Biochemist: How does a binder grip a site where small hydrophobic patches lie among arginines, glutamines and hydroxyl groups, all costly to strip of water? The target is a HicA family addiction module toxin, and the binder is a 74-residue minibinder.

Target: MKLPRDLSGRQAVQGLCRDWGYRVVHQQGSHIILQTEEPKHQRLAVPDHTVLRIGTLSSILRAVSQHKGVDRDALLKTFR

Starting binder: DIEYLIDRLRFLARIIRERGLREFEFLARQARRAIEELENVGEDDEEDVIDNAEDVIDFFLSVFREDRERRLRQ

Predicted structure:
């Protein structure tokens, strides 16, 4: 599945919180800090940009995929 | 300047650990991931890998700026 070129940081945050067990813990400057306790404790930073750069989105997806043990394509389907 | 970005990320990740900024230790892991991507970059994805590395560096700098300002107020 191709990475979207029009996904905002807030859209990624919303999908991660809605479907993947993350919550917003605070914002550090232009970055939104997410945290999950499942399966273990993990924090991630997502830039609060109107359009995420593809490399940045890919890195976030890889981190989530490795931690949650889910496929990247499954994550992307929930962001759309 | 891939080697420059790797060196910057290694330096910034070291500072997080040396200063005991425990709430930002996750950022050191993000830096390590960005370094691995830079070390394994192919010609087709070089721009994307560089873009991510620059975003991670910008985040480090914002953390250090905020920490410095907080210390000066206290």
């Amino acid at each position: 599945m191709k990475l979207p070129r029009d996904l905002s940081g807030r859209q990624a945050v919303q999908g991660l919180c809605r479907d993947w067990g993350y919550r917003v813990v605070h914002q550090q400057g232009s970055h939104i800090i997410l945290q999950t306790e499942e399966p273990k404790h993990q924090r991630l930073a997502v830039p609060d940009h109107t359009v995420l750069r593809i490399g940045t989105l890919s890195s976030i997806l890889r981190a989530v995929s490795q931690h949650k043990g889910v496929d990247r394509d499954a994550l992307l389907k929930t962001f759309r | 300047d891939i080697e420059y970005l790797i060196d910057r990320l290694r330096f910034l990740a070291r500072i997080i650990r040396e200063r005991g900024l425990r709430e930002f230790e996750f950022l050191a892991r993000q830096a390590r991931r960005a370094i691995e991507e830079l070390e394994n970059v192919g010609e087709d994805d070089e721009e994307d890998v560089i873009d991510n590395a620059e975003d991670v560096i910008d985040f480090f700098l914002s953390v250090f700026r905020e920490d410095r300002e907080r210390r000066l107020r206290q």

Structural biologist: The binder lays F26 and F59 against the target's strands and offers carboxylates to target R53 and R62. All structures and binding effects here are model predictions, with no assay behind them. Each round mutates the best design so far, the template.

Biochemist: Take F59L. In binder helix 3, F59 rests against target Q28, H31, I33 and A45.

Structural biologist: It scores above the start and becomes the template. Leucine keeps only Q28 and H31, while binder S62 gains a hydrogen bond to Q28. A smaller side chain may let the helix settle closer.

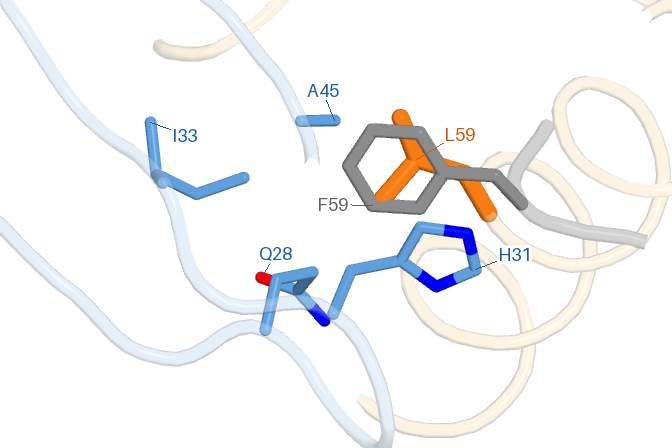
F59L, with the old side chain gray, the new one orange, and target Q28, H31, I33 and A45 blue. These views use one predicted model apiece and draw its polar contacts as dashes; some don't hold up in repeat predictions, and the text doesn't count them.

Biochemist: What about D51G, where the template's aspartate leans on target R53?

Structural biologist: It comes out ahead in the prediction and is kept. Glycine restores a backbone hydrogen bond to R53 seen in the starting design, perhaps by allowing a closer approach.

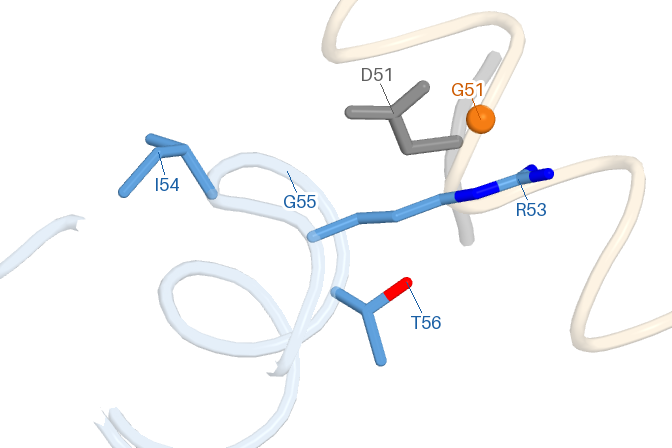
D51G beside target R53, I54, G55 and T56.

Biochemist: And D58E+E66S? D58 hydrogen-bonds to target S30 and touches H31; E66 hydrogen-bonds to target Q28.

Structural biologist: The pair scores about level, so the template stays. S66 still bonds to Q28. E58 keeps H31 but loses S30, and binder S62 loses its bond to the target's G29 backbone.

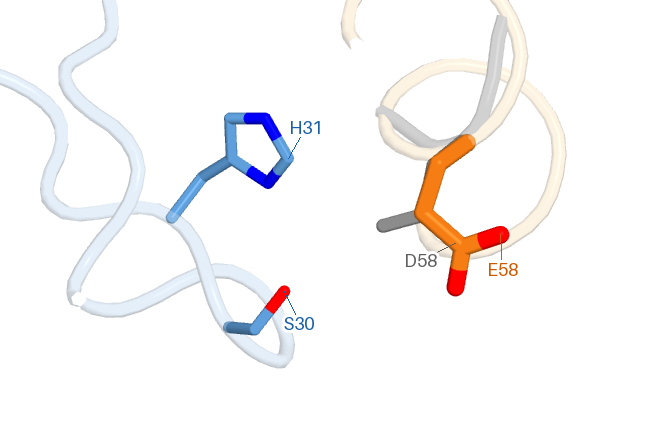
D58E beside target S30 and H31.

Biochemist: V63I enlarges a side chain lying against target Q28. What happens?

Structural biologist: It scores far below the template and is dropped. I63 still meets Q28, but binder F24 no longer does. The extra carbon may displace that ring in this template.

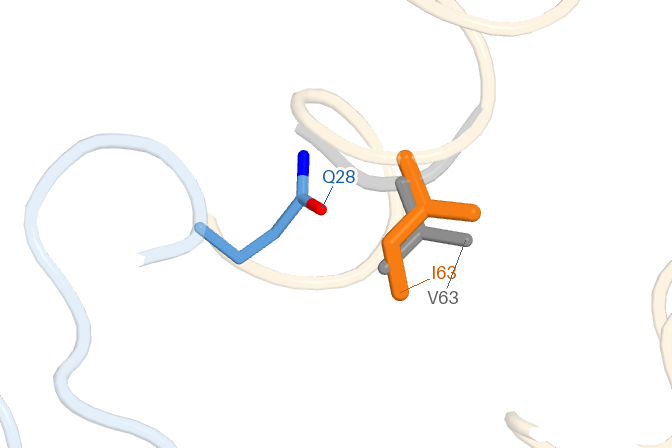
V63I beside target Q28.

Biochemist: How does D58A fare, given the aspartate's contacts with target S30 and H31?

Structural biologist: It is inferior by the score and set aside. Alanine makes no lasting target contact, suggesting that a carboxylate able to reach the S30 hydroxyl is useful.

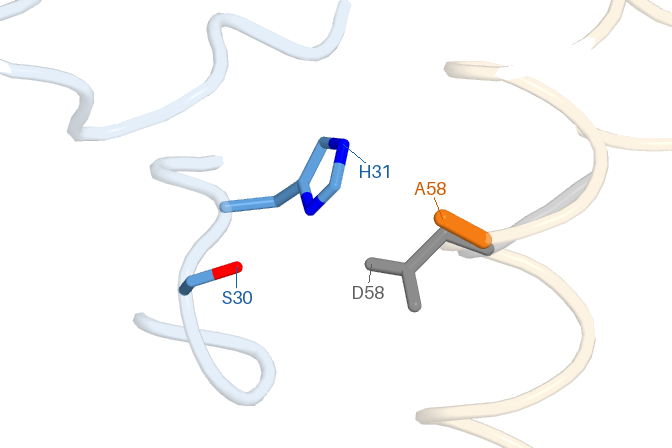
D58A beside target S30 and H31.

Biochemist: Consider N52W+D58E+V63I. N52 sits against target G55 and T56, D58 against S30 and H31, and V63 against Q28.

Structural biologist: That comes out behind in the prediction and is not kept. Those contacts persist, W52 adds packing and a hydrogen bond with target S59, and binder F26 gains target A45. The contacts don't explain the decline.

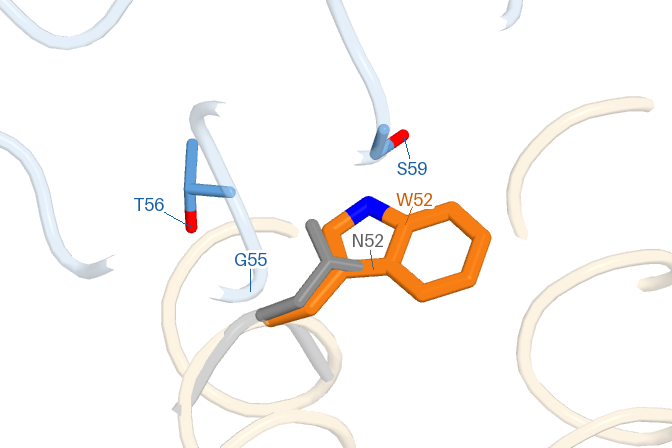
N52W beside target G55, T56 and S59.

Biochemist: What of D55H? D55 forms a salt bridge with target R53, hydrogen-bonds to T56, touches P47 and makes a backbone hydrogen bond with H31.

Structural biologist: It is far inferior by the score and discarded. The binder can no longer be placed reliably. Histidine is bulkier and lacks the negative charge, so it probably cannot satisfy this polar cluster.

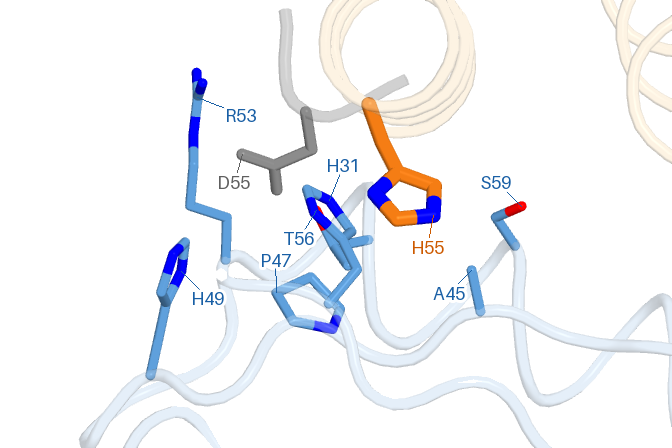
D55H among target H31, P47, R53 and T56.

Biochemist: The next round is L27V+E66S. L27, in helix 2, has no stable target contact, while E66 bonds to target Q28.

Structural biologist: The pair is superior by the score, and both carry forward. V27 stays off the target, S66 keeps the Q28 bond, and binder Q30 gains a hydrogen bond to the target's A45 backbone. Helix 2 may shift, but neither mutation is tested alone.

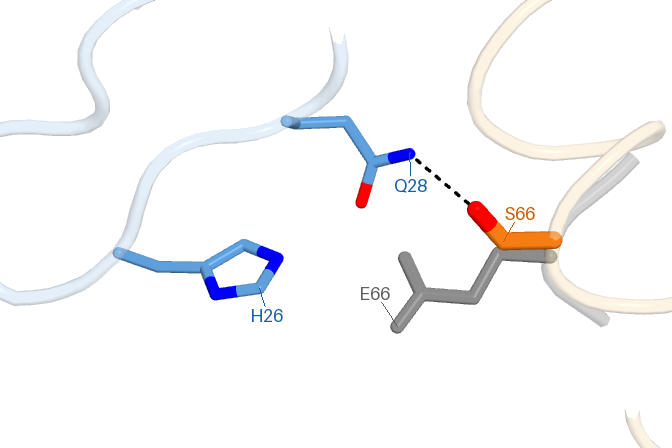
E66S beside target H26 and Q28.

Biochemist: And S62H? S62 hydrogen-bonds with target Q28 and the backbone of G29.

Structural biologist: It comes out far behind in the prediction, so serine stays. No trustworthy bound arrangement emerges. An imidazole probably cannot fit where the small hydroxyl tucks against the target's loop.

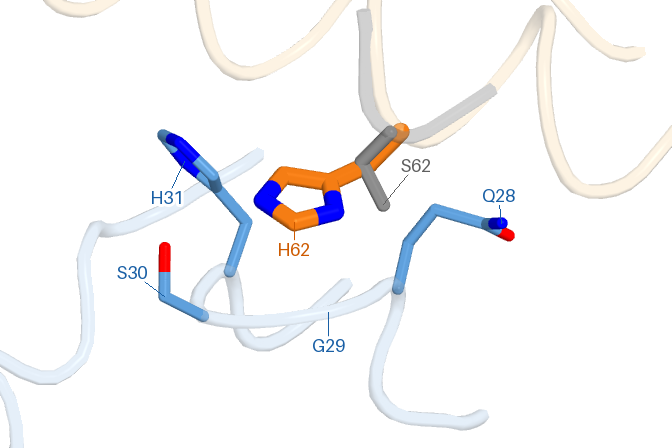
S62H beside target Q28, G29, S30 and H31.

Biochemist: Take F24M+R33A+N52A. The loop residue F24 touches target Q28, R33 hydrogen-bonds to target Q66, and N52 meets G55 and T56.

Structural biologist: It scores far below the template, which stands. M24 leaves the target, A33 only grazes S59 and R62, and A52 touches R53, G55 and T56. Binder Q30, E36 and E37 gain contacts, but G51 and E54 lose their bonds to R53, and D55 its bond to H31. Those losses may dominate, though no single mutation can be blamed.

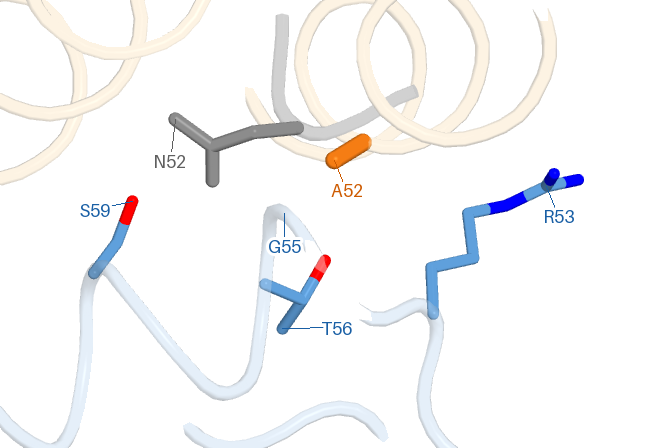
N52A beside target R53, G55, T56 and S59.

Biochemist: What does N52W do alone, at that contact with target G55 and T56?

Structural biologist: It is inferior by the score and left out. Tryptophan again adds target S59, but binder Q30 loses its bond to A45. The large ring may disturb how the binder sits.

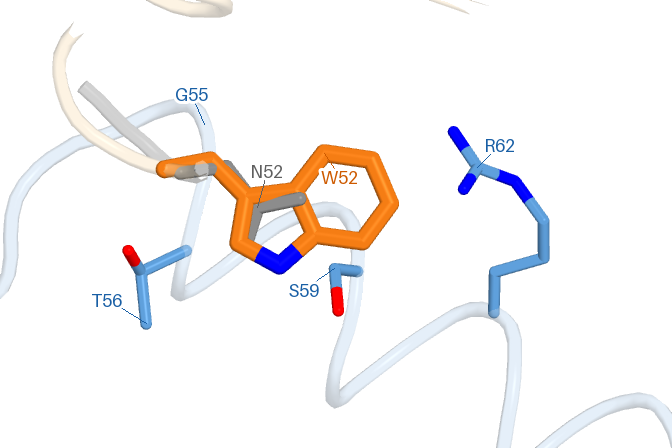
N52W beside target G55, T56, S59 and R62.

Biochemist: And D45E, at a helix 3 position with no persistent target contact?

Structural biologist: It scores about the same and is not adopted. Glutamate keeps the charge and likewise stays clear of the target.

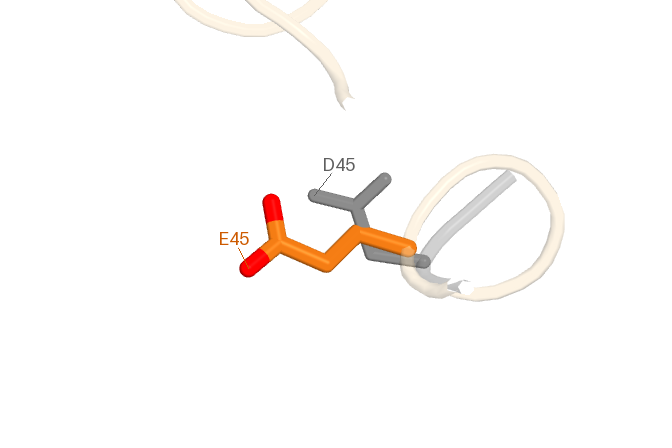
D45E, with no target residue near enough to draw.

Biochemist: How about D58E alone? Here D58 hydrogen-bonds to target S30.

Structural biologist: It comes out roughly even, leaving the template unchanged. E58 keeps that bond and adds contact with target H31, so either acid seems to serve.

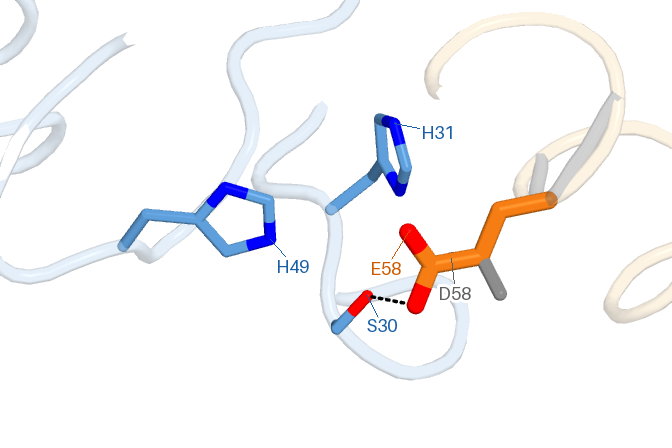
D58E beside target S30, H31 and H49.

Biochemist: Now D45E+D58E+V63I. D45 is off the target, D58 bonds to S30, and V63 touches Q28.

Structural biologist: The combination scores above the template and replaces it. E45 remains free, E58 meets S30 and H31, and I63 touches Q28, this time without binder F24 losing its contact. Isoleucine's effect apparently depends on the surrounding sequence, but the contacts don't settle what produces the gain.

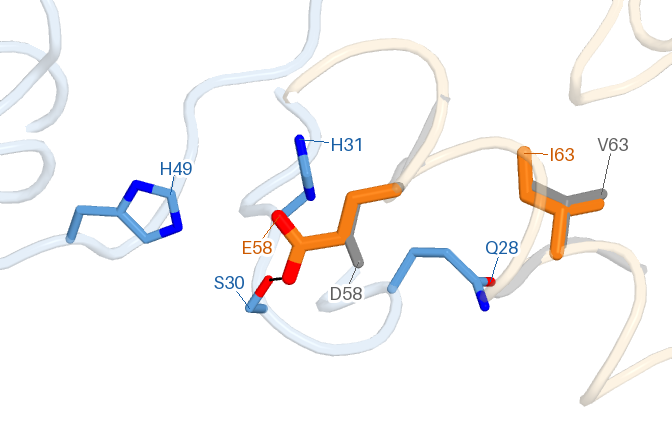
D58E+V63I beside target Q28, S30, H31 and H49.

Biochemist: What about F24M alone, replacing the ring against target Q28?

Structural biologist: In the prediction it comes out far behind, so F24 stays. Methionine loses Q28, binder E54 and D55 lose their salt bridges to R53, and D55 loses T56. New links from binder D48 to target R5 and from N52 to T56 apparently don't compensate. The ring may help orient the whole binder.

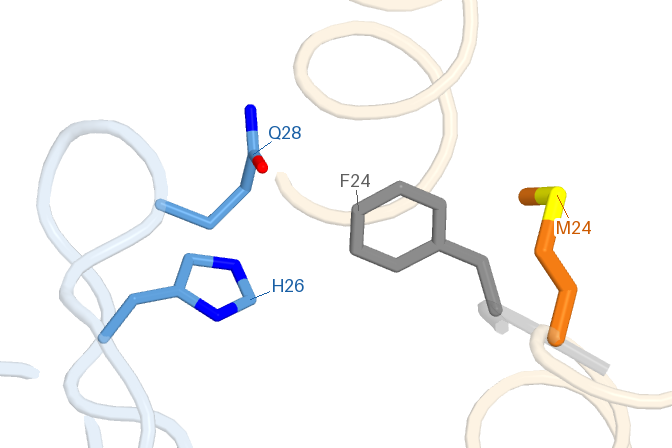
F24M beside target H26 and Q28.

Biochemist: And V49A+N52W? V49 has no regular target partner, while N52 lies on G55 and T56.

Structural biologist: By the score it is far inferior, and it is dropped. A49 stays off the target, and W52 again adds S59. Alanine might weaken the binder's own packing, but the interface contacts offer no explanation.

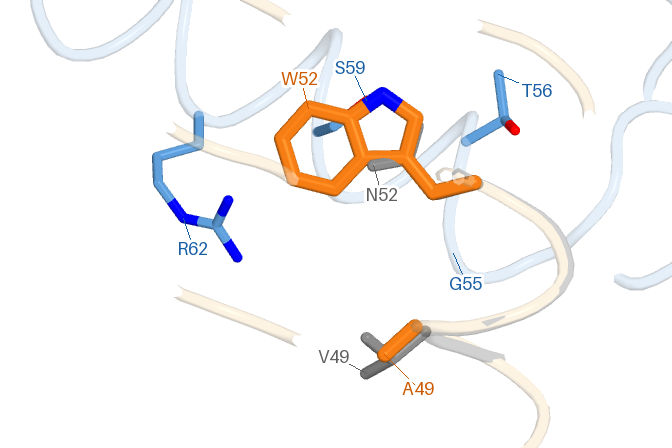
V49A+N52W with target G55, T56, S59 and R62.

Biochemist: What does Q30D do? In helix 2, Q30 hydrogen-bonds to the target's A45 backbone.

Structural biologist: It scores about level, and the template stays. Aspartate holds no steady contact, suggesting that this bond is dispensable.

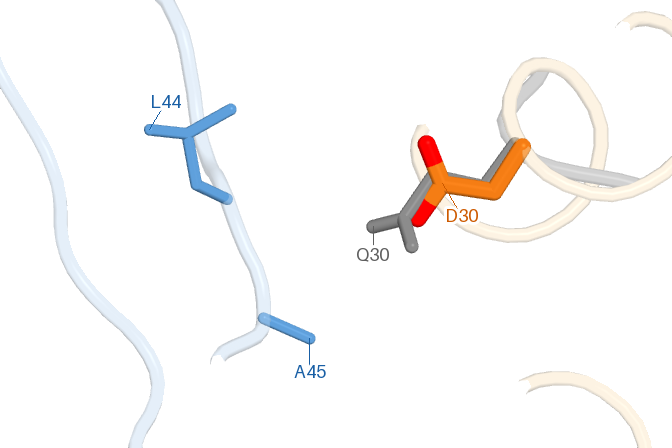
Q30D beside target L44 and A45.

Biochemist: Which design is best overall?

Structural biologist: The one carrying L27V+D45E+D51G+D58E+F59L+V63I+E66S. It scores far above the start, and its interface is predicted with confidence.

Final binder: DIEYLIDRLRFLARIIRERGLREFEFVARQARRAIEELENVGEDEEEDVIGNAEDVIELFLSIFRSDRERRLRQ

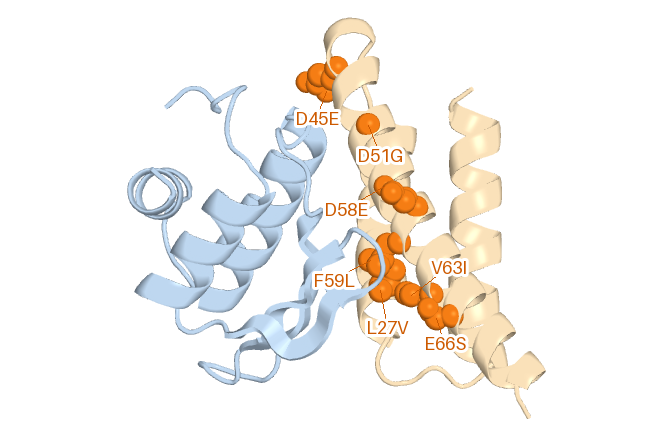
The final complex, with the target pale blue, the binder pale orange, and side chains that differ from the start as orange spheres.

Biochemist: So what does this target want from a binder?

Structural biologist: The predictions favor two anchoring regions. Against target R53 and T56, they favor aspartate at binder position 55 and glycine at 51, with E54 adding a salt bridge. Around target Q28 to H31, they favor phenylalanine at binder position 24, a small serine at 62, leucine over phenylalanine at 59, and either acid at 58. Binder F26 covers the patch around target I33 and L44, and E37 pairs with target R62, though neither is varied.

They disfavor histidine at binder positions 55 and 62, methionine at 24, alanine at 58, and tryptophan at 52 despite its added contacts. Isoleucine at 63 is favored only in combination, so it needs judging in the sequence where it will sit.